Nanobody variants against a DNA ligase BRCT domain

The target was the BRCT domain of DNA ligase from Buchnera aphidicola subsp. Baizongia pistaciae.

Target sequence: DNNNTLFRKKIVFSGSFSNFSRSKIIELSKKLGIIVVSSVSKSVDYIIIGKKPGRKLIKAKKFSIPGIYEKEFLNIINVYL

Starting nanobody, numbered sequentially along the chain: EVQLVESGGGLVQPGGSLRLSCAASGRISMILLMAWYRQAPGKGRELVAGIFLSVNPHYADSVKGRFTISRDNAKNTLYLQMNSLRPEDTAVYYCAALVLVPGESPSAWGPFHMYWGQGTLVTVSS

Backbone model:
Amino acid sequence: DNNNTLFRKKIVFSGSFSNFSRSKIIELSKKLGIIVVSSVSKSVDYIIIGKKPGRKLIKAKKFSIPGIYEKEFLNIINVYL
Amino acid sequence: EVQLVESGGGLVQPGGSLRLSCAASGRISMILLMAWYRQAPGKGRELVAGIFLSVNPHYADSVKGRFTISRDNAKNTLYLQMNSLRPEDTAVYYCAALVLVPGESPSAWGPFHMYWGQGTLVTVSS
Repeated sequence: DNNNTLFRKKIVFSGSFSNFSRSKIIELSKKLGIIVVSSVSKSVDYIIIGKKPGRKLIKAKKFSIPGIYEKEFLNIINVYL
Repeated sequence: EVQLVESGGGLVQPGGSLRLSCAASGRISMILLMAWYRQAPGKGRELVAGIFLSVNPHYADSVKGRFTISRDNAKNTLYLQMNSLRPEDTAVYYCAALVLVPGESPSAWGPFHMYWGQGTLVTVSS
């Protein structure tokens, strides 16, 4: 549904994910109208945090980009699926 | 620390109404999601209704038209108006919130965490 609160928000993924492949999570995100980017910039709205996040998380903290852990991100997606 | 306190549960006859409340308190920078979940005996916890930051409510199909979720942003309080209650609505109802908590230092950075209330029992029975 195009009316979810993440519609047109930019997200970046960091780290590895336990429950879904990266490609599956990206696919689900795109169905909800979420913009998935590969690198961190000041325009990114949220960073989605998996296990062992690397330099992307460091950069997100520098830009004050709020983070959402994988589990919580899946909770949001499930509300709208 | 963030605390969610539910109230308004009780025993009600089929066709009746109840209004649940959930007050969020503590150190809160932002609440991205507030939602009601329920868990009936022997079943898993399921979403009932949710509200994101932009106030677009979403409802499980089983409650559409009967339940109304709303939020008072000034009081950080979530409500669930439950009308036309059925025995199948019997469950413990939990308030949940995805919250950004500010740090102890000037930096406000931190990830969102999900917080849960203790639950309030709703029993629909003649």

Every structure here, and every gain, loss or tie, was computed rather than measured.

1. Leu32Ile was likely a setback relative to the starting nanobody, the first parent. In CDR1, Leu32 had only grazed the target's Tyr46, Ile68 and Ile76, yet with isoleucine the nanobody could not be placed reliably. Such light contacts did not readily explain the loss.

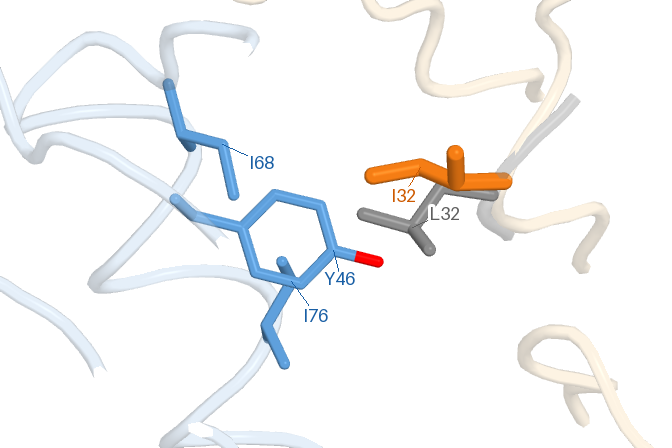
Leu32Ile overlaid on the parent's pose, with the old side chain gray, the new one orange and target Tyr46, Ile68 and Ile76 blue. The close-ups each come from a single predicted structure, whose polar contacts are dashed; the text follows the consensus of the predictions, so the two can differ.

2. For His113Gly, the predicted verdict was a loss. This CDR3 histidine had rested against the target's Tyr69, and the mutant had no dependable binding mode. Glycine may have both removed a ring contact and loosened the loop.

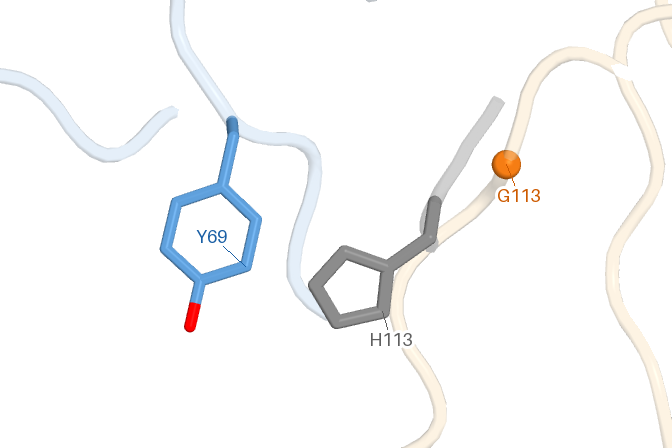
His113Gly beside target Tyr69.

3. The Leu32Val mutant was predicted to bind less tightly than the parent, and its placement was uncertain. Valine, like isoleucine, branches next to the backbone, so leucine's shape perhaps mattered more here than hydrophobicity alone.

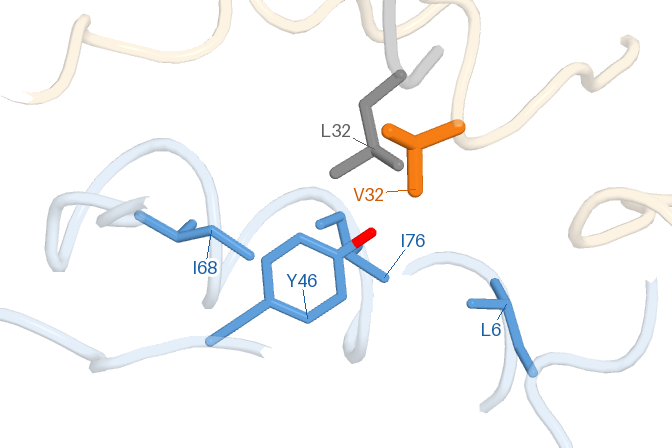
Leu32Val with target Leu6, Tyr46, Ile68 and Ile76.

4. Phe112Leu was probably a step back. In CDR3, Phe112 had lain against the target's Tyr46, Pro66 and Ile68 and made a main-chain hydrogen bond with Gly67. No convincing complex emerged with leucine, suggesting that the flat ring helped seat this stretch of backbone.

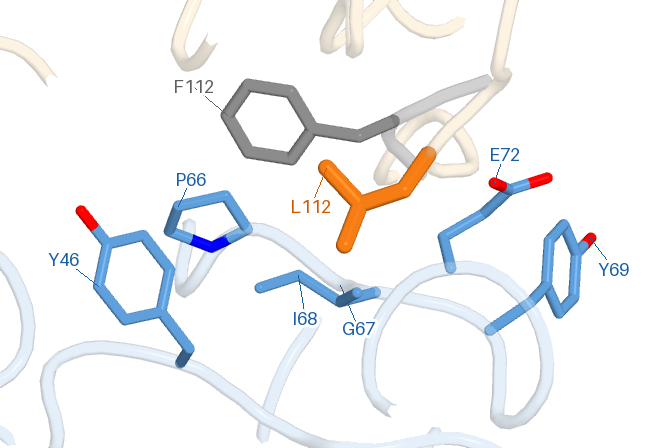
Phe112Leu overlaid on the parent's pose, with target Tyr46, Pro66, Gly67 and Ile68.

5. The computed verdict on Phe52Gln was a large gain, and it became the parent. The CDR2 phenylalanine had contacted the target's Thr5, Ile76, Val79 and Tyr80. Glutamine stayed against Thr5 and Tyr80 and hydrogen-bonded to the backbones of Thr5 and Ile76, apparently satisfying polar groups that a phenyl ring could not. Nearby, the binder's Leu32 and Leu53 engaged target Thr5, and its Val55 met target Asn4.

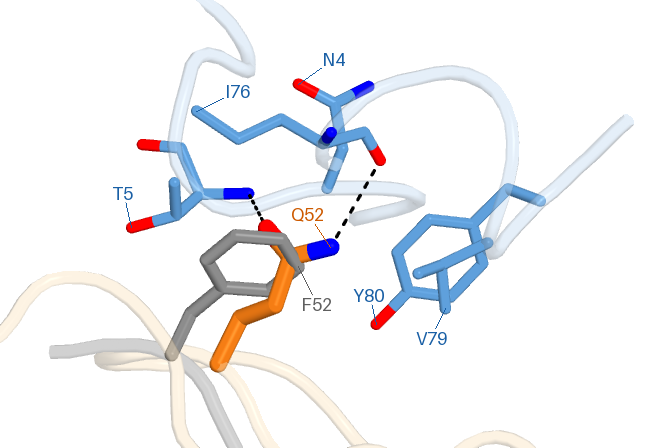
Phe52Gln among target Thr5, Ile76, Val79 and Tyr80.

6. The Leu53Gly + His58Arg + Pro111Phe complex was modelled as tighter, and this mutant became the parent. In CDR2, position 53 exchanged a backbone hydrogen bond to target Thr5 for one to the Asn4 main chain. Arg58 kept histidine's packing against target Val79 and Tyr80, but its hydrogen bond moved from the backbone of Val79 to that of Tyr80. In CDR3, Phe111 added target Ile49 to proline's contacts with Gly67 and Tyr69. This mutant alone could not apportion the credit.

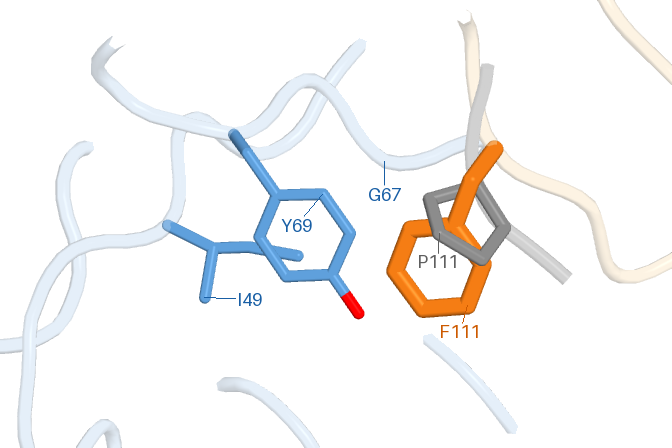
Pro111Phe with target Ile49, Gly67 and Tyr69.

7. Ser107Thr was likely a wash and was not kept. Neither side chain at this CDR3 position held a lasting contact, so the extra methyl presumably had little to act on. The binder's Arg58 switched its hydrogen bond back to target Val79.

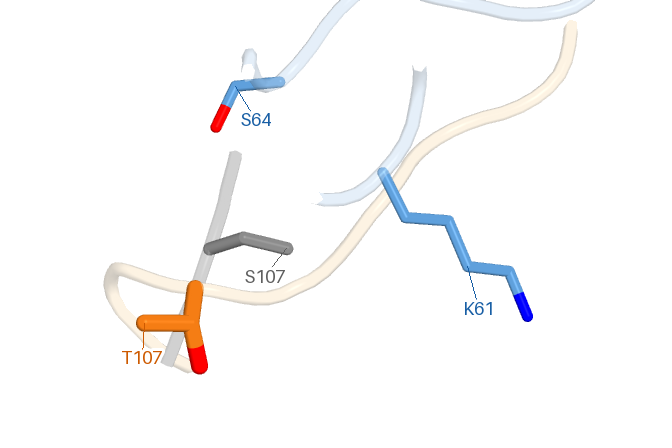
Ser107Thr with target Lys61 and Ser64.

8. For Met30Phe, the predicted verdict was a heavy loss. Both CDR1 side chains touched target Asn4, but in the mutant the binder's Leu32 left target Asn4 and Thr5, and its Gln52 hydrogen-bonded to the target backbone at Asn4 instead of Leu6. The rigid ring may have disturbed neighbours that flexible methionine accommodated.

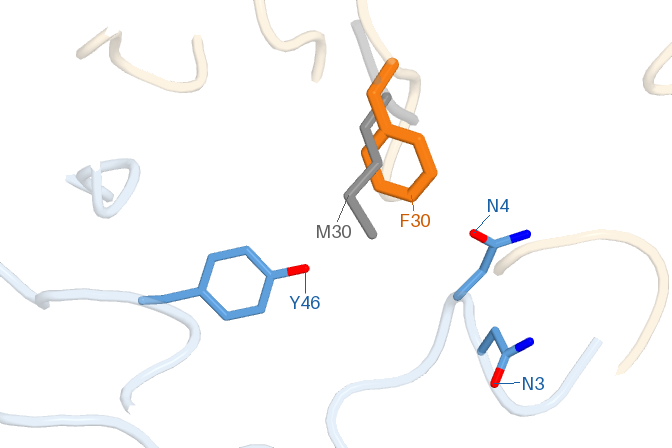
Met30Phe with target Asn3, Asn4 and Tyr46.

9. The Ser54Gly mutant was expected to bind about as tightly as the parent, which stayed. Neither CDR2 residue engaged the target steadily, and the binder's Arg58 lost its packing against target Val79 at no evident cost.

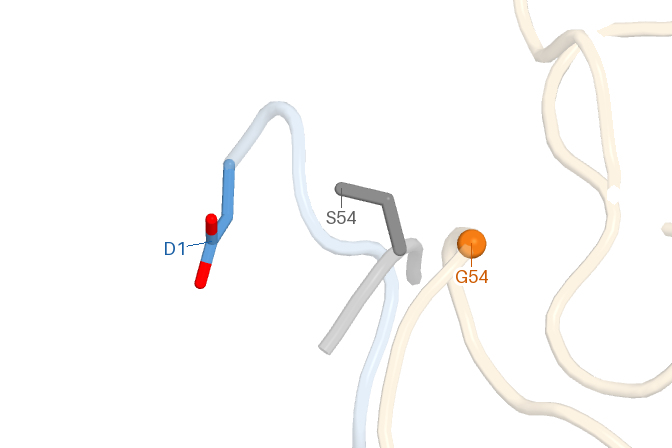
Ser54Gly with target Asp1.

10. Leu32Phe + Gly50Phe + Ile51Leu was likely a major setback. Leu32 had nestled against the target's Asn4, Thr5 and Leu6, while in CDR2 Gly50 skirted target Val79 and Tyr80, and Ile51 brushed the latter. The mutant could not be positioned with confidence. Crowding by two new rings was plausible, but no single change could be blamed.

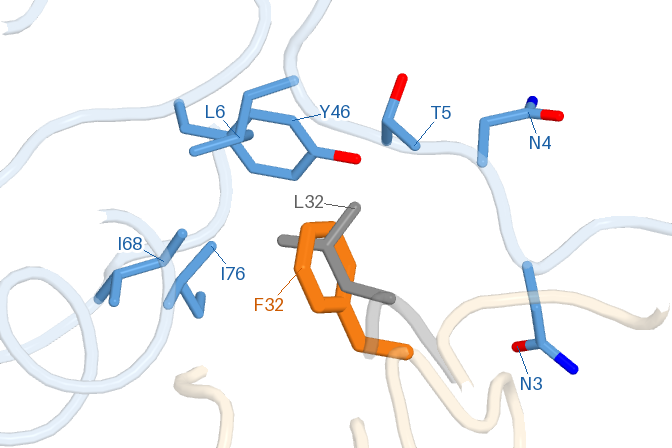
Leu32Phe among target Asn4, Thr5, Leu6 and Ile76.

11. The computed verdict on Gly53Leu was a loss. Restoring leucine replaced the main-chain bond to target Asn4 with a glancing touch on Thr5. The binder's Met30 and Leu32 also lost target Asn4, although its Gln52 regained earlier hydrogen bonds. This reversal isolated a contribution from Gly53, which perhaps let the backbone approach the target more closely.

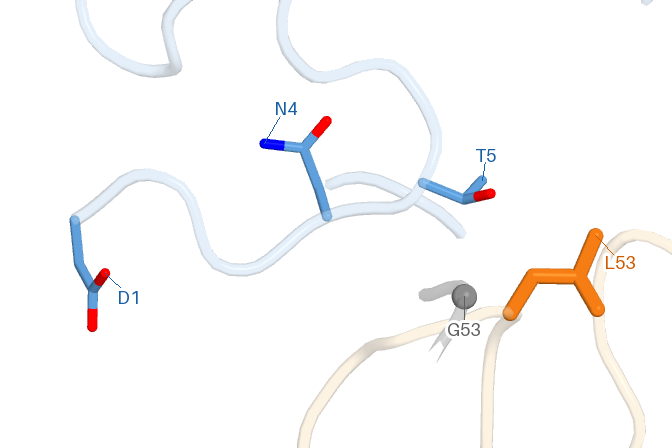
Gly53Leu with target Asp1, Asn4 and Thr5.

12. The Phe112Trp mutant was predicted to bind far less tightly than the parent. Phenylalanine's packing against target Tyr46 and Ile68, and its backbone bond to Gly67, gave way to an unresolved binding mode. With leucine also disfavored, the site seemed to need a ring of about phenylalanine's size.

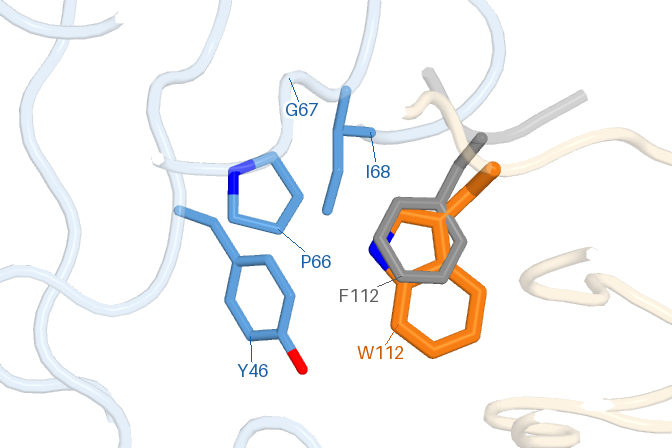
Phe112Trp with target Tyr46, Pro66, Gly67 and Ile68.

13. Gly110Arg was likely an improvement and became the parent. This CDR3 position kept its main-chain bond to target Gly67, and the arginine side chain found no steady partner. Neighbouring Trp109 gained target Gly67 and Tyr69, while Phe111 lost target Ile49 and Leu32 lost target Asn4. Replacing glycine may have steadied the loop, though the contacts left the cause open.

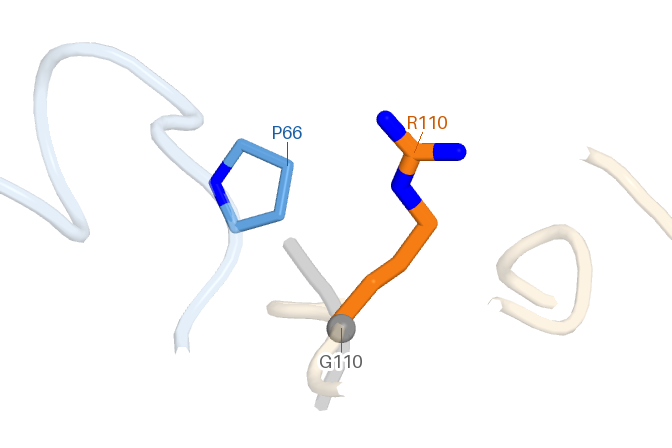
Gly110Arg beside target Pro66.

14. For Met30Ile + Phe111Val + Met114His, the predicted verdict was a large loss. Ile30 dropped the contact with target Asn4, whereas Val111 retained target Gly67 and Tyr69. In CDR3, Met114 had touched target Asn75; histidine instead hydrogen-bonded to Glu72 and lay against it and Ile76. The nanobody shifted, gaining hydrogen bonds elsewhere but pulling its Leu32 off target Thr5 and Leu6, and its Leu33 off target Ile76. The new polar contacts apparently did not repay the lost packing.

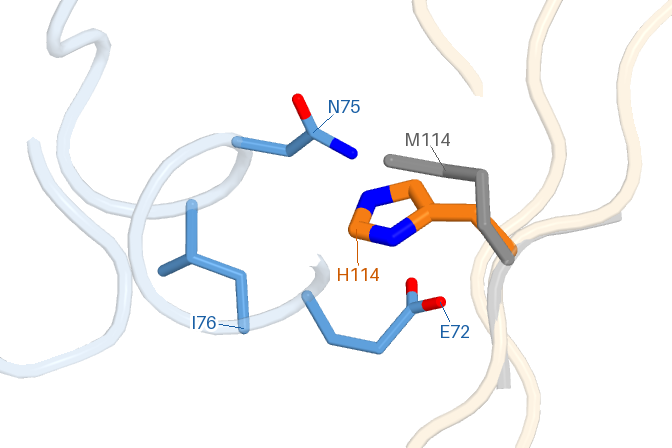
Met114His with target Glu72, Asn75 and Ile76.

15. The Gln52Arg + Trp109Phe + Phe112Pro complex was modelled as much weaker than the parent's, with no trustworthy arrangement. Gln52 had hydrogen-bonded to target Leu6 and Tyr80. Trp109 had spanned target Ile49, Leu57, Lys61, Gly67 and Tyr69 and bonded to the Ile65 backbone. Phenylalanine lacks the indole NH, and proline at 112 would offer no backbone NH to target Gly67, so several causes were possible.

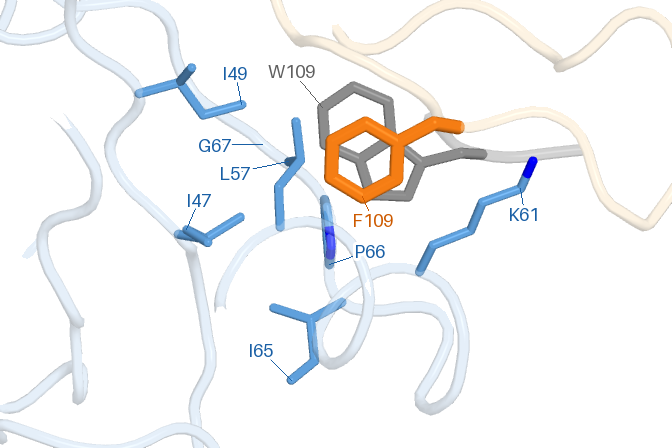
Trp109Phe among target Ile49, Leu57, Lys61 and Ile65.

16. Arg58Ile was probably a severe setback. Arginine had lain along the target's Val79 and Tyr80, and isoleucine held neither. The binder's Leu33 also lost target Ile76 and Val79, although its Val55 picked up target Asn3 and Asn4. The short, branched side chain seemed to lack the necessary reach.

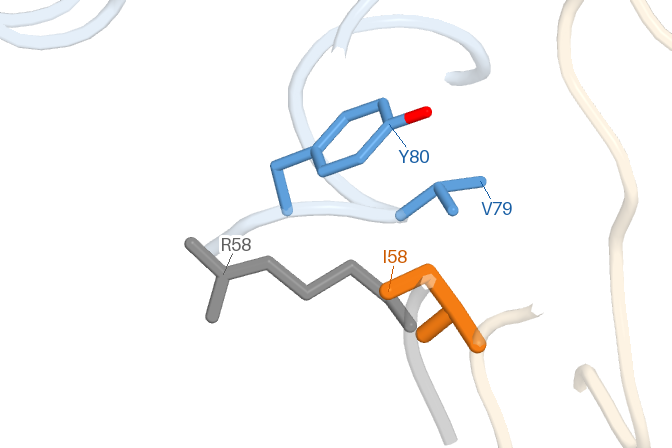
Arg58Ile with target Val79 and Tyr80.

17. The computed verdict on Gly50Met was a large loss. Methionine reached target Val79, which glycine had only skimmed, but the binder's Leu33 and framework Leu47 both lost that same residue. The added side chain probably intruded on space that let these leucines close around the valine.

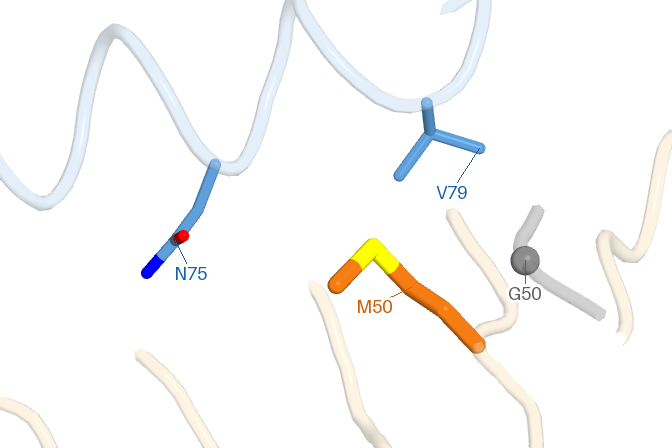
Gly50Met with target Asn75 and Val79.

18. The Met30Ser + Asn56Arg + Arg58Lys mutant was expected to bind far less tightly than the parent. Ser30 no longer held target Asn4. In CDR2, Arg56 gave up asparagine's packing and backbone hydrogen bond with target Tyr80, and Lys58 kept target Tyr80 but lost Val79. Contacts thinned at both ends of the target chain, with each change's share unknown.

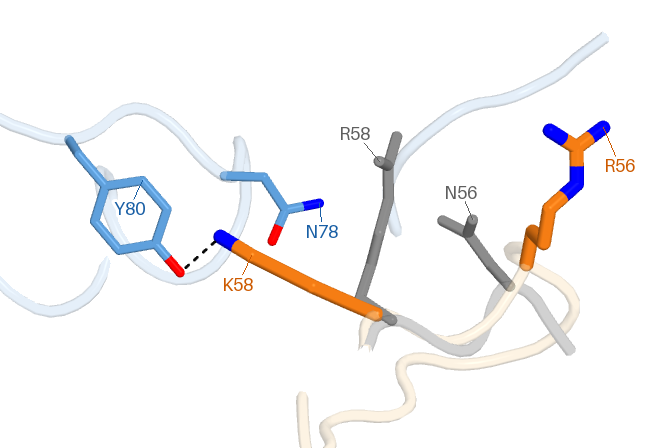
Asn56Arg + Arg58Lys with target Asn78 and Tyr80, the parent overlaid on the mutant's pose.

19. Ser54Ile + Leu98Phe + Leu100Tyr was likely a major setback. Ser54 had scarcely met target Asp1, while in CDR3 Leu98 had sat against target Glu72 and Ile76, and Leu100 against target Pro66. The mutant yielded no reliable complex. The larger side chains may not have fitted, but none was tested alone.

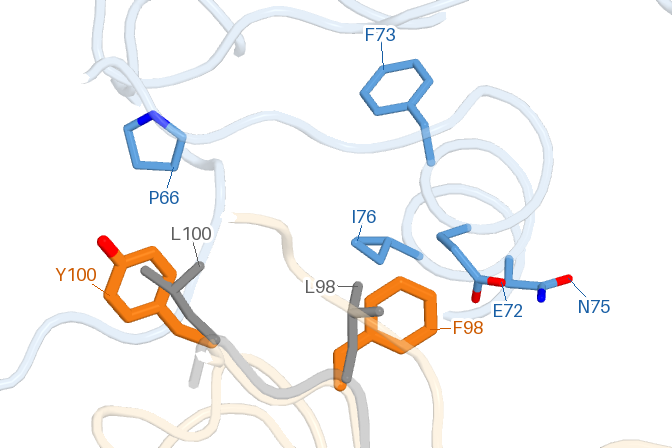
Leu98Phe + Leu100Tyr with target Pro66, Glu72 and Ile76.

The best design was mutant 13, which carried Phe52Gln + Leu53Gly + His58Arg + Gly110Arg + Pro111Phe and was predicted to bind far better than the start.

Its sequence: EVQLVESGGGLVQPGGSLRLSCAASGRISMILLMAWYRQAPGKGRELVAGIQGSVNPRYADSVKGRFTISRDNAKNTLYLQMNSLRPEDTAVYYCAALVLVPGESPSAWRFFHMYWGQGTLVTVSS

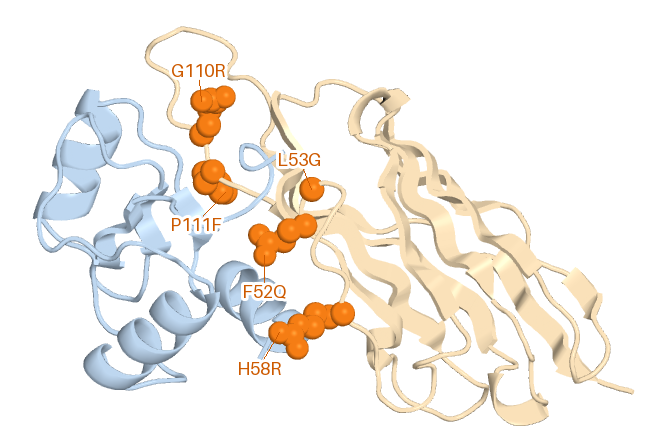
The whole final complex, with the target pale blue, the binder pale orange and side chains that differ from the start as orange spheres.

The predictions favored a binder that combined hydrogen bonds to the target's backbone with closely fitted packing. Around target Gly67, that meant an aromatic CDR3, with the broad indole of Trp109 and specifically phenylalanine at 112. Arg110 and His113 were each preferred to glycine, while the separate value of Trp109 and Phe111 went untested. Where the target's Asn4 to Leu6 met its Ile76, Val79 and Tyr80, the models favored a binder with a polar amide at Gln52, glycine at 53, flexible Met30, leucine at 32 and the long Arg58, supported by Leu33, Leu47, Asn56 and Leu98.

They disfavored added bulk at binder positions 50 and 53, phenylalanine at 30, branching next to the backbone at 32 and 58, and either leucine or tryptophan at 112. Small changes at 54 and 107 made little difference, and new contacts were a poor bargain when they cost the packing of Leu33 against target Ile76 or Val79.